The target is a GOLD domain-containing protein from Cytophagales, and the sequence used here may be just one domain of it. The binding site combines a helical stretch with neighbouring strands and loops rich in acidic and aromatic side chains.

Target sequence: MTQAFNVSTEGVLVLCTQAGLKGYYQDKTFDYDYPEGILPLINQGIALAITTESGDVVCLKVTFDTPSDVSSFQDLGTYQIQVQAENTLLFLDHATFTQICDWHKGDISKYEFDETYNPKVTLEDVPAGWYQVTVYGQTLDEFEEKECYIEMILIFTPINHQTNLKIKDIAAI

The binder is a nanobody that starts as: QVQLQESGGGLVQAGGSLRLSCAASGSTFSGKRVTWYRQAPGKQREWVATMYMRGGLSYASSVEGRFTLSRDNAKNTVYLQMNSLKPEDTAVYYCNLYEGVKFYWGQGTQVTVSS

The predicted pose of the binder on its target:
Amino acid sequence: MTQAFNVSTEGVLVLCTQAGLKGYYQDKTFDYDYPEGILPLINQGIALAITTESGDVVCLKVTFDTPSDVSSFQDLGTYQIQVQAENTLLFLDHATFTQICDWHKGDISKYEFDETYNPKVTLEDVPAGWYQVTVYGQTLDEFEEKECYIEMILIFTPINHQTNLKIKDIAAI
Amino acid sequence: QVQLQESGGGLVQAGGSLRLSCAASGSTFSGKRVTWYRQAPGKQREWVATMYMRGGLSYASSVEGRFTLSRDNAKNTVYLQMNSLKPEDTAVYYCNLYEGVKFYWGQGTQVTVSS
Repeated sequence: MTQAFNVSTEGVLVLCTQAGLKGYYQDKTFDYDYPEGILPLINQGIALAITTESGDVVCLKVTFDTPSDVSSFQDLGTYQIQVQAENTLLFLDHATFTQICDWHKGDISKYEFDETYNPKVTLEDVPAGWYQVTVYGQTLDEFEEKECYIEMILIFTPINHQTNLKIKDIAAI
Repeated sequence: QVQLQESGGGLVQAGGSLRLSCAASGSTFSGKRVTWYRQAPGKQREWVATMYMRGGLSYASSVEGRFTLSRDNAKNTVYLQMNSLKPEDTAVYYCNLYEGVKFYWGQGTQVTVSS
């Protein structure tokens, strides 16, 4: 299964789980330091993040199949995400992610998205479980052809258990 | 270093208007996400309006149709025009700039709407 999106990142692409974010911030305050504030969520399988050039629109492709051609892409890292049974996965820009975490204690349902300028971008039909997520990206030479400057591929691979993941920094493209 | 300064608050009667300003130094507002929020005593912070990097504008449902965002790039200033003010609009209003993966905050300006 493959899903495609165009996402405005405003400098950082975030993928996160709705249930994980809400659960994490029930009793914690948001740490505004970057990347230090998001690293605990990444290492707990709640989120992943990629630093993009400020203001880029990213053409995203999410797949569960092994892609045949990533030879022109930069490896942006391998992450782990836990999808819970009632969960929604979302792509967010960093500023929106931060507002949800700080102002709504991680409760995405309380954030007011805008259909035109800040739409809710959800990844559909992901079975519950742990996933390894491998991220590839490339910059595009011509914005006009794809209406984005960055192309990314996220490859989800089911895994049985979280491994001891220690991400210390966030990849950039 | 980036600094934000809000101004234009004050006391106004219900149905009146105010224009808030947020001036920046050390950075520019052009092409960047700018958010107004407010906080009344004893309440949580409330989102008011956002100007997105690509120029789009969005407003909280409680203020839509009454408040208008705009920007003057020559003065490096963002404005919040507040019309048809109500007592429930009484709050300290803050502007916020997102830049370089960091958030910058103003000190706030008090708006008081009397009935």

All structures and binding outcomes here are computational estimates, and none has been measured. Numbering runs sequentially along each chain rather than following an antibody scheme.

In the starting design, our first running best, binder Arg33 in the CDR1 loop forms salt bridges with target Glu10 and Asp93. CDR2 lies against target loops, CDR3 meets the helix around target Ala95, and framework residues cover target Trp103. Mutations are always in the binder.

## Step 1: positions 35, 52 and 98

With Thr35 to Asp, Tyr52 to Phe and Tyr98 to Gly, predicted affinity sinks below the running best. Asp35 gains a hydrogen bond to target Gln99, and Phe52 stays against target Tyr117 and Asn118 while adding Asp114. Gly98, however, gives up tyrosine's packing against target Glu10, His94 and Ala95 and its hydrogen bond to His94. That is a plausible cause, though the mutations are not separated.

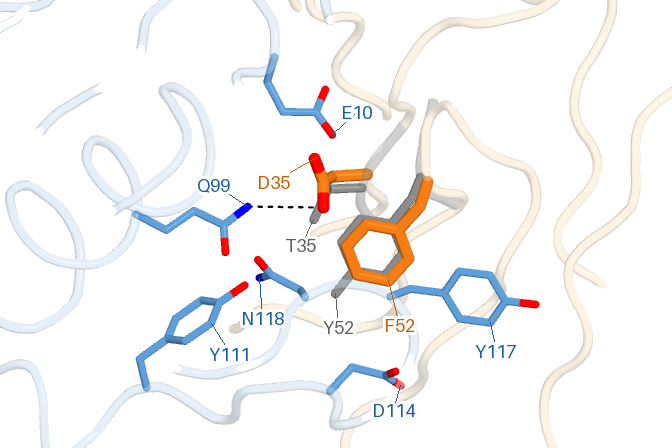
Tyr52 to Phe and Thr35 to Asp, with old side chains gray, new ones orange, and target residues, including Gln99, Tyr117 and Asn118, blue. Only one of the repeated predictions is pictured each time, with dashes for its possible hydrogen bonds; some don't hold up in repeat predictions, and the text doesn't count them.

## Step 2: position 52

For engagement of the target, the computed outcome of Tyr52 to Asn is a large loss. The tyrosine rests against target Tyr117 and Asn118, whereas the variant cannot be placed reliably. A small amide probably cannot replace the ring's broad surface.

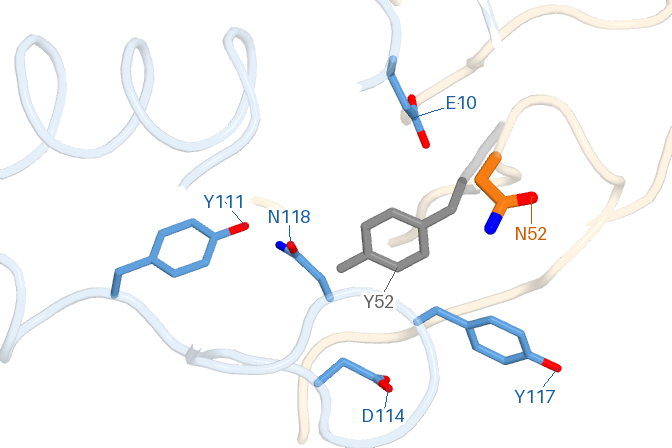
Tyr52 to Asn, near target Tyr117 and Asn118.

## Step 3: position 58

Ser58 to Pro brings a large loss of predicted binding. Serine touches target Asp114, and with proline no dependable complex emerges. Proline removes a hydroxyl and restricts the backbone, and either change could disturb CDR2.

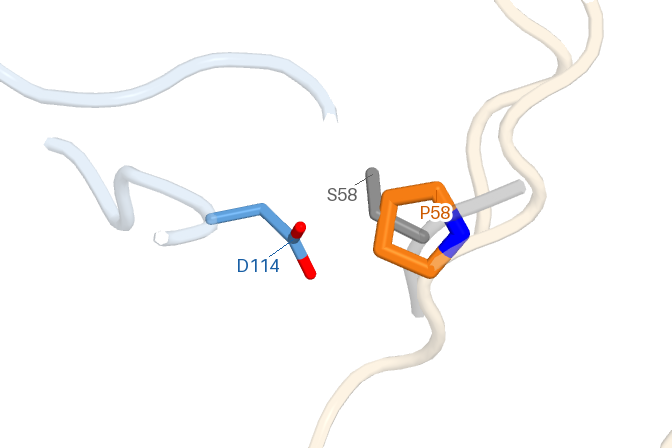
Ser58 to Pro, beside target Asp114.

## Step 4: positions 56, 98 and 103

If Gly56 to Thr, Tyr98 to Arg and Phe103 to Ile go ahead, the running best is expected to remain much the better binder. Gly56 only grazes target Tyr117, but both original rings lie on the helix around target Ala95. Removing them may be the trouble, although the variant's uncertain placement leaves its contacts unknown.

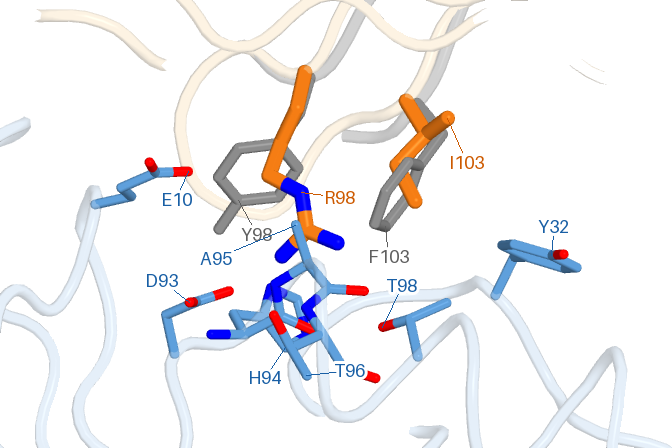
Tyr98 to Arg and Phe103 to Ile, laid onto the earlier pose near target Tyr32, His94 and Ala95.

## Step 5: position 52

The Tyr52 to Leu form is predicted to grip the target far less tightly, and it finds no convincing pose. Leucine is hydrophobic but not flat. Taken with the asparagine result, this suggests that target Tyr117 and Asn118 suit an aromatic partner.

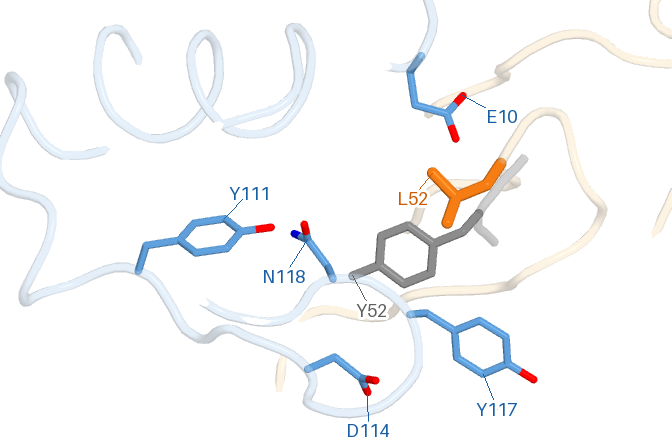
Tyr52 to Leu, near target Tyr117 and Asn118.

## Step 6: position 56

The Gly56 to Tyr variant's modelled affinity rises above the running best. Where glycine hardly reaches target Tyr117, tyrosine packs against target Asp114, Thr116 and Tyr117 and hydrogen-bonds to Asp114. Binder Tyr52 and Ser58 also gain hydrogen bonds, though Arg33 loses its bond to target Tyr111. The ring seems to fill unused space along this loop, and Tyr56 is carried forward.

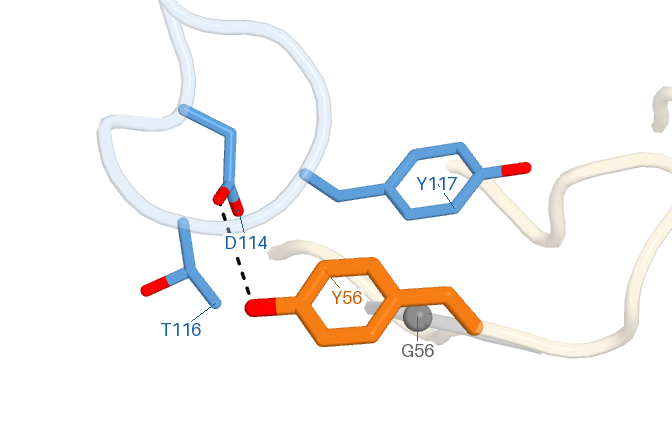
Gly56 to Tyr, with target Asp114, Thr116 and Tyr117.

## Step 7: positions 33, 52 and 98

Arg33 to Ile, Tyr52 to Phe and Tyr98 to Lys sharply reduce predicted engagement, leaving no trustworthy pose. Isoleucine cannot keep the salt bridges to target Glu10 and Asp93, phenylalanine lacks a hydroxyl to offer target Asn118, and lysine has no ring for target His94. Any of these could matter.

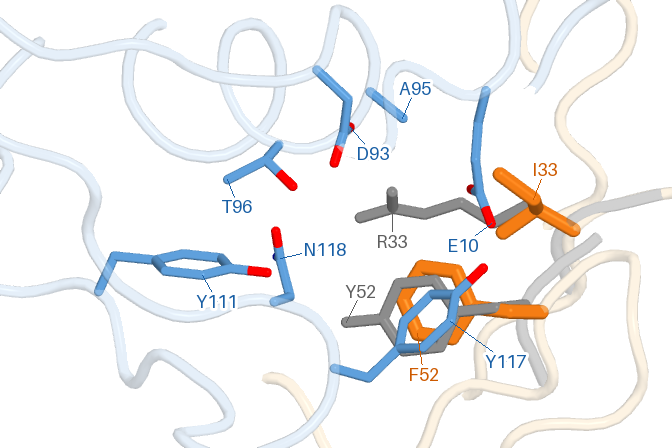
Tyr52 to Phe and Arg33 to Ile, laid onto the earlier pose near target Glu10, Asp93 and Asn118.

## Step 8: position 103

The outcome of Phe103 to Pro is a predicted gain in binding. Proline keeps contact with target Tyr32 but leaves Ala95 and Thr98. Binder Tyr98 now hydrogen-bonds to target Thr98, while binder Tyr52 and Tyr56 lose hydrogen bonds. These mixed changes do not clearly explain the gain. Pro103 joins the running best.

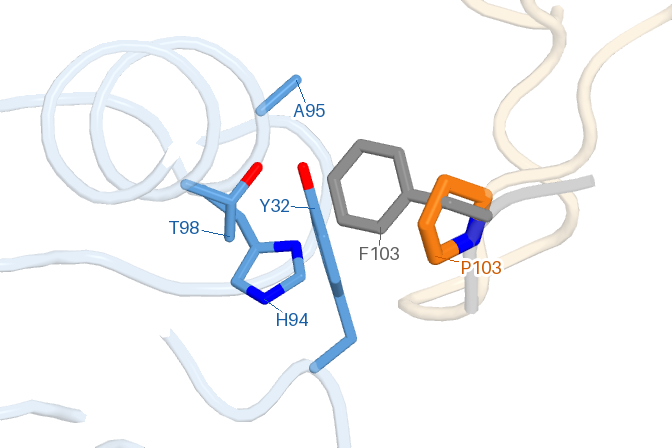
Phe103 to Pro, with target Tyr32, Ala95 and Thr98.

## Step 9: positions 53, 98 and 101

If Met53 to Thr, Tyr98 to Leu and Val101 to Ile are made, the running best is predicted to bind far better than the variant. The original residues touch target Glu10, Ala95 and Tyr34 respectively, among others. The new complex is too uncertain to read, so no single mutation can be blamed.

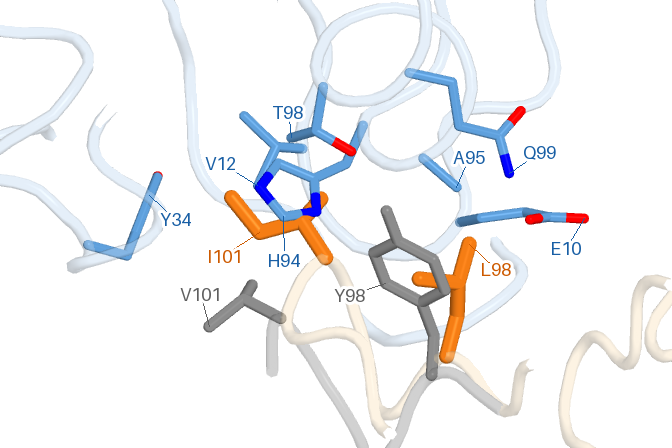
Val101 to Ile and Tyr98 to Leu, laid onto the earlier pose near target Tyr34, His94 and Ala95.

## Step 10: position 98

The Tyr98 to Trp form is expected to grip less tightly. Tryptophan still covers target His94 and Ala95, but merely packs against target Thr98, where tyrosine makes a hydrogen bond. Extra aromatic surface apparently does not replace a well-placed hydroxyl.

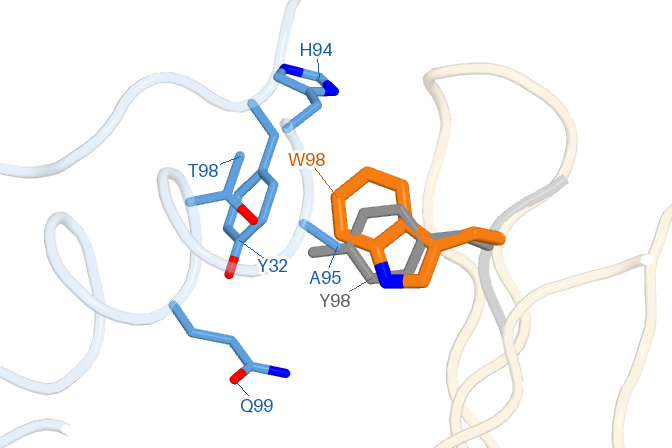
Tyr98 to Trp, with target His94, Ala95 and Thr98.

## Step 11: positions 96, 101 and 103

With Asn96 to Trp, Val101 to Trp and Pro103 to Phe, computed affinity climbs above the running best. Asn96 only brushes target Gln99, whereas Trp96 spreads over target Ala95, Thr98, Gln99 and Trp103. Trp101 keeps valine's contacts with target Tyr34 and His94, adds Thr51, and hydrogen-bonds to the backbone of target Gly11.

Phe103 again reaches the helix, and binder Tyr98 switches its hydrogen bonding to target His94 and the Glu10 backbone. Burying more surface probably helps, but this step cannot apportion credit. All three mutations are carried forward.

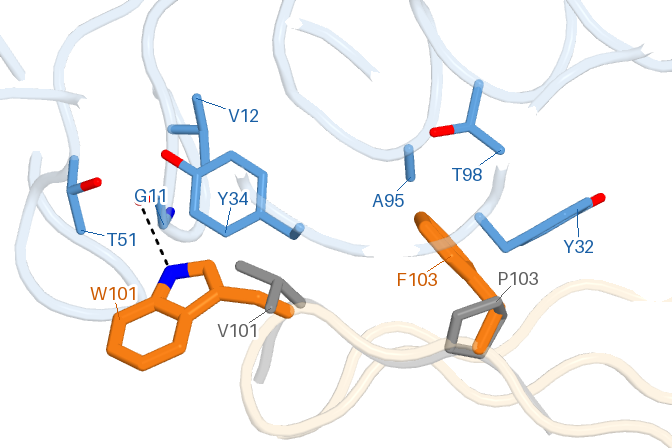
Val101 to Trp and Pro103 to Phe, with target Gly11, Tyr32, Tyr34 and Thr51.

## Step 12: position 103

For engagement of the target, Phe103 to Ile is a predicted loss. Isoleucine retains target Tyr32 and Thr98 but misses His94 and Ala95, and binder Tyr98 and Trp101 lose their hydrogen bonds to the target backbone. The ring may support its present neighbours, although proline's earlier gain shows that a ring is not always needed.

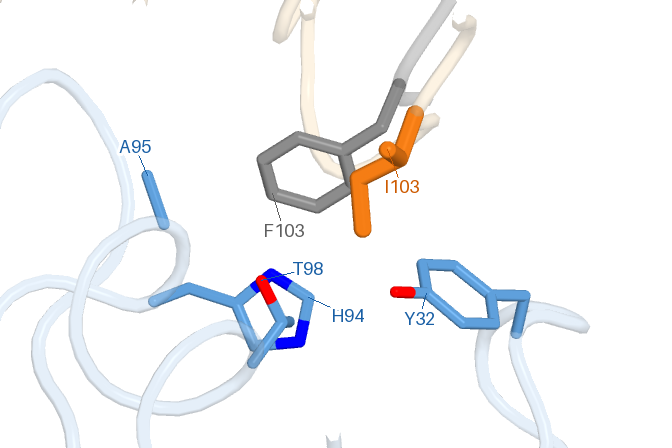
Phe103 to Ile, with target Tyr32, His94, Ala95 and Thr98.

## Step 13: positions 33, 35 and 103

The outcome of Arg33 to Ile, Thr35 to Glu and Phe103 to Ile is a steep fall in modelled binding, with no reliable pose. The arginine that pairs with target Glu10 and Asp93 is gone, and an acid replaces a threonine that skims target Gln99 and Trp103. The charge shift probably suits this acidic site poorly, but Ile103 is already unfavorable alone.

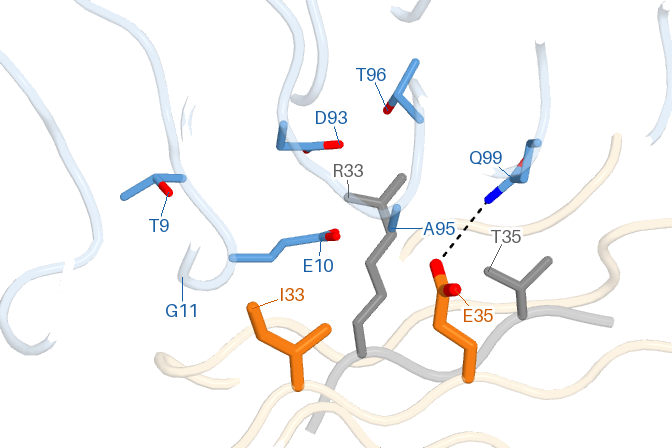
Arg33 to Ile and Thr35 to Glu, near target Glu10, Asp93 and Gln99.

## Step 14: position 96

If Trp96 to Thr goes ahead, the running best is expected to be the better binder by far. Threonine makes no lasting contact where tryptophan spans target Ala95, Thr98, Gln99 and Trp103. This single change suggests that reaching the helix takes a large side chain, consistent with asparagine's marginal contact.

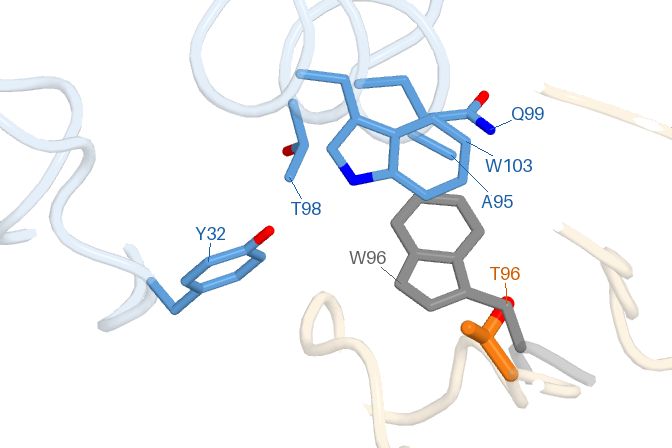
Trp96 to Thr, with target Ala95, Thr98, Gln99 and Trp103.

## Step 15: position 101

The Trp101 to Gln form is predicted to grip about as tightly as the running best. Glutamine keeps target Tyr34 and His94 but loses the Thr51 contact and the Gly11 backbone bond, so those extras seem to add little. Trp101 stays.

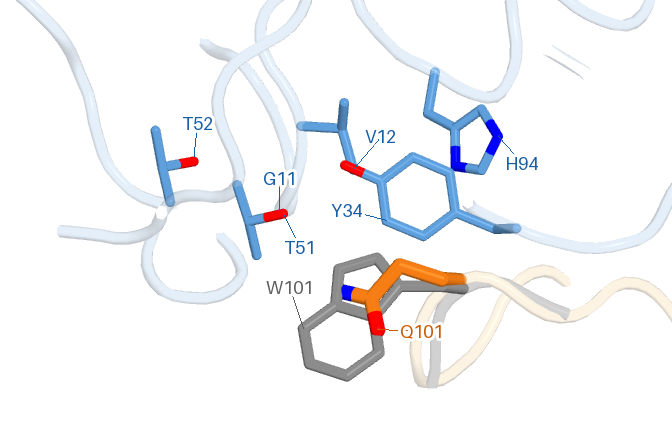
Trp101 to Gln, with target Gly11, Tyr34, Thr51 and His94.

## Step 16: position 98

The Tyr98 to Phe variant's predicted affinity drops far below the running best. Phenylalanine packs against target Glu10, His94 and Ala95, but the hydrogen bonds to His94 and the Glu10 backbone vanish. Only the hydroxyl is removed, so its bonding appears important, and Tyr98 stays.

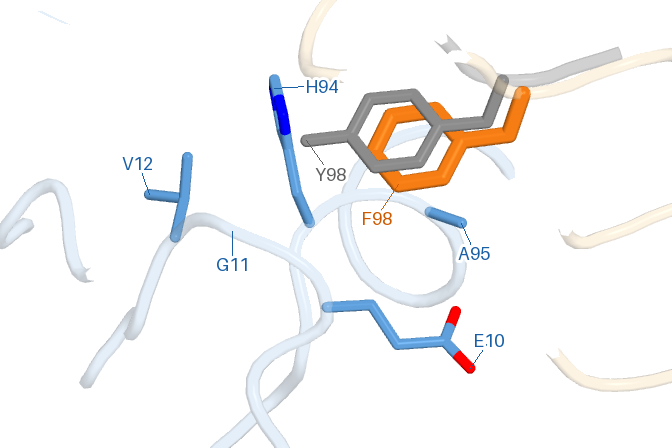
Tyr98 to Phe, with target Glu10, His94 and Ala95.

## What this target wants

The overall best is the design from step 11, predicted to bind far better than the start and modelled with a confident interface. Its net mutations are Gly56 to Tyr, Asn96 to Trp and Val101 to Trp.

Final sequence: QVQLQESGGGLVQAGGSLRLSCAASGSTFSGKRVTWYRQAPGKQREWVATMYMRGYLSYASSVEGRFTLSRDNAKNTVYLQMNSLKPEDTAVYYCWLYEGWKFYWGQGTQVTVSS

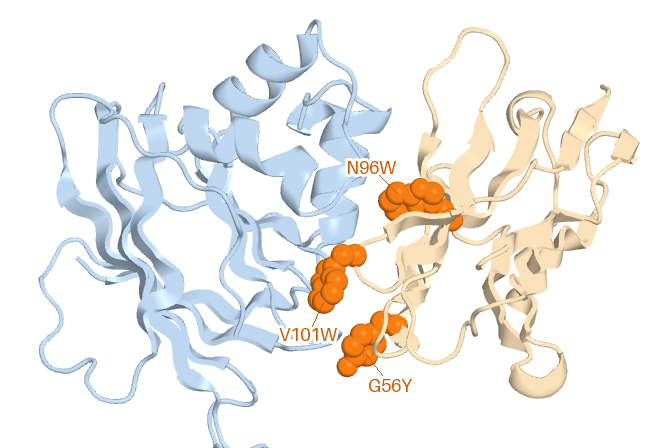
The final complex, with the target pale blue, the binder pale orange, and side chains that differ from the start as orange spheres.

The predictions favor a broad aromatic side chain at binder position 96 to cover the target helix, and tyrosine at 98 to hydrogen-bond with target His94 and the Glu10 backbone. In CDR2 they favor Tyr52 and Tyr56 against target Tyr117, with Ser58 beside target Asp114. Binder Arg33 complements target Glu10 and Asp93 and looks worth keeping, though it is never mutated alone.

Binder position 101 accepts glutamine about as well as tryptophan. Position 103 seems to depend on its neighbours, with phenylalanine preferred to isoleucine in the final setting. The predictions argue against shrinking 96, replacing the tyrosine at 98, losing the ring at 52 or putting proline at 58.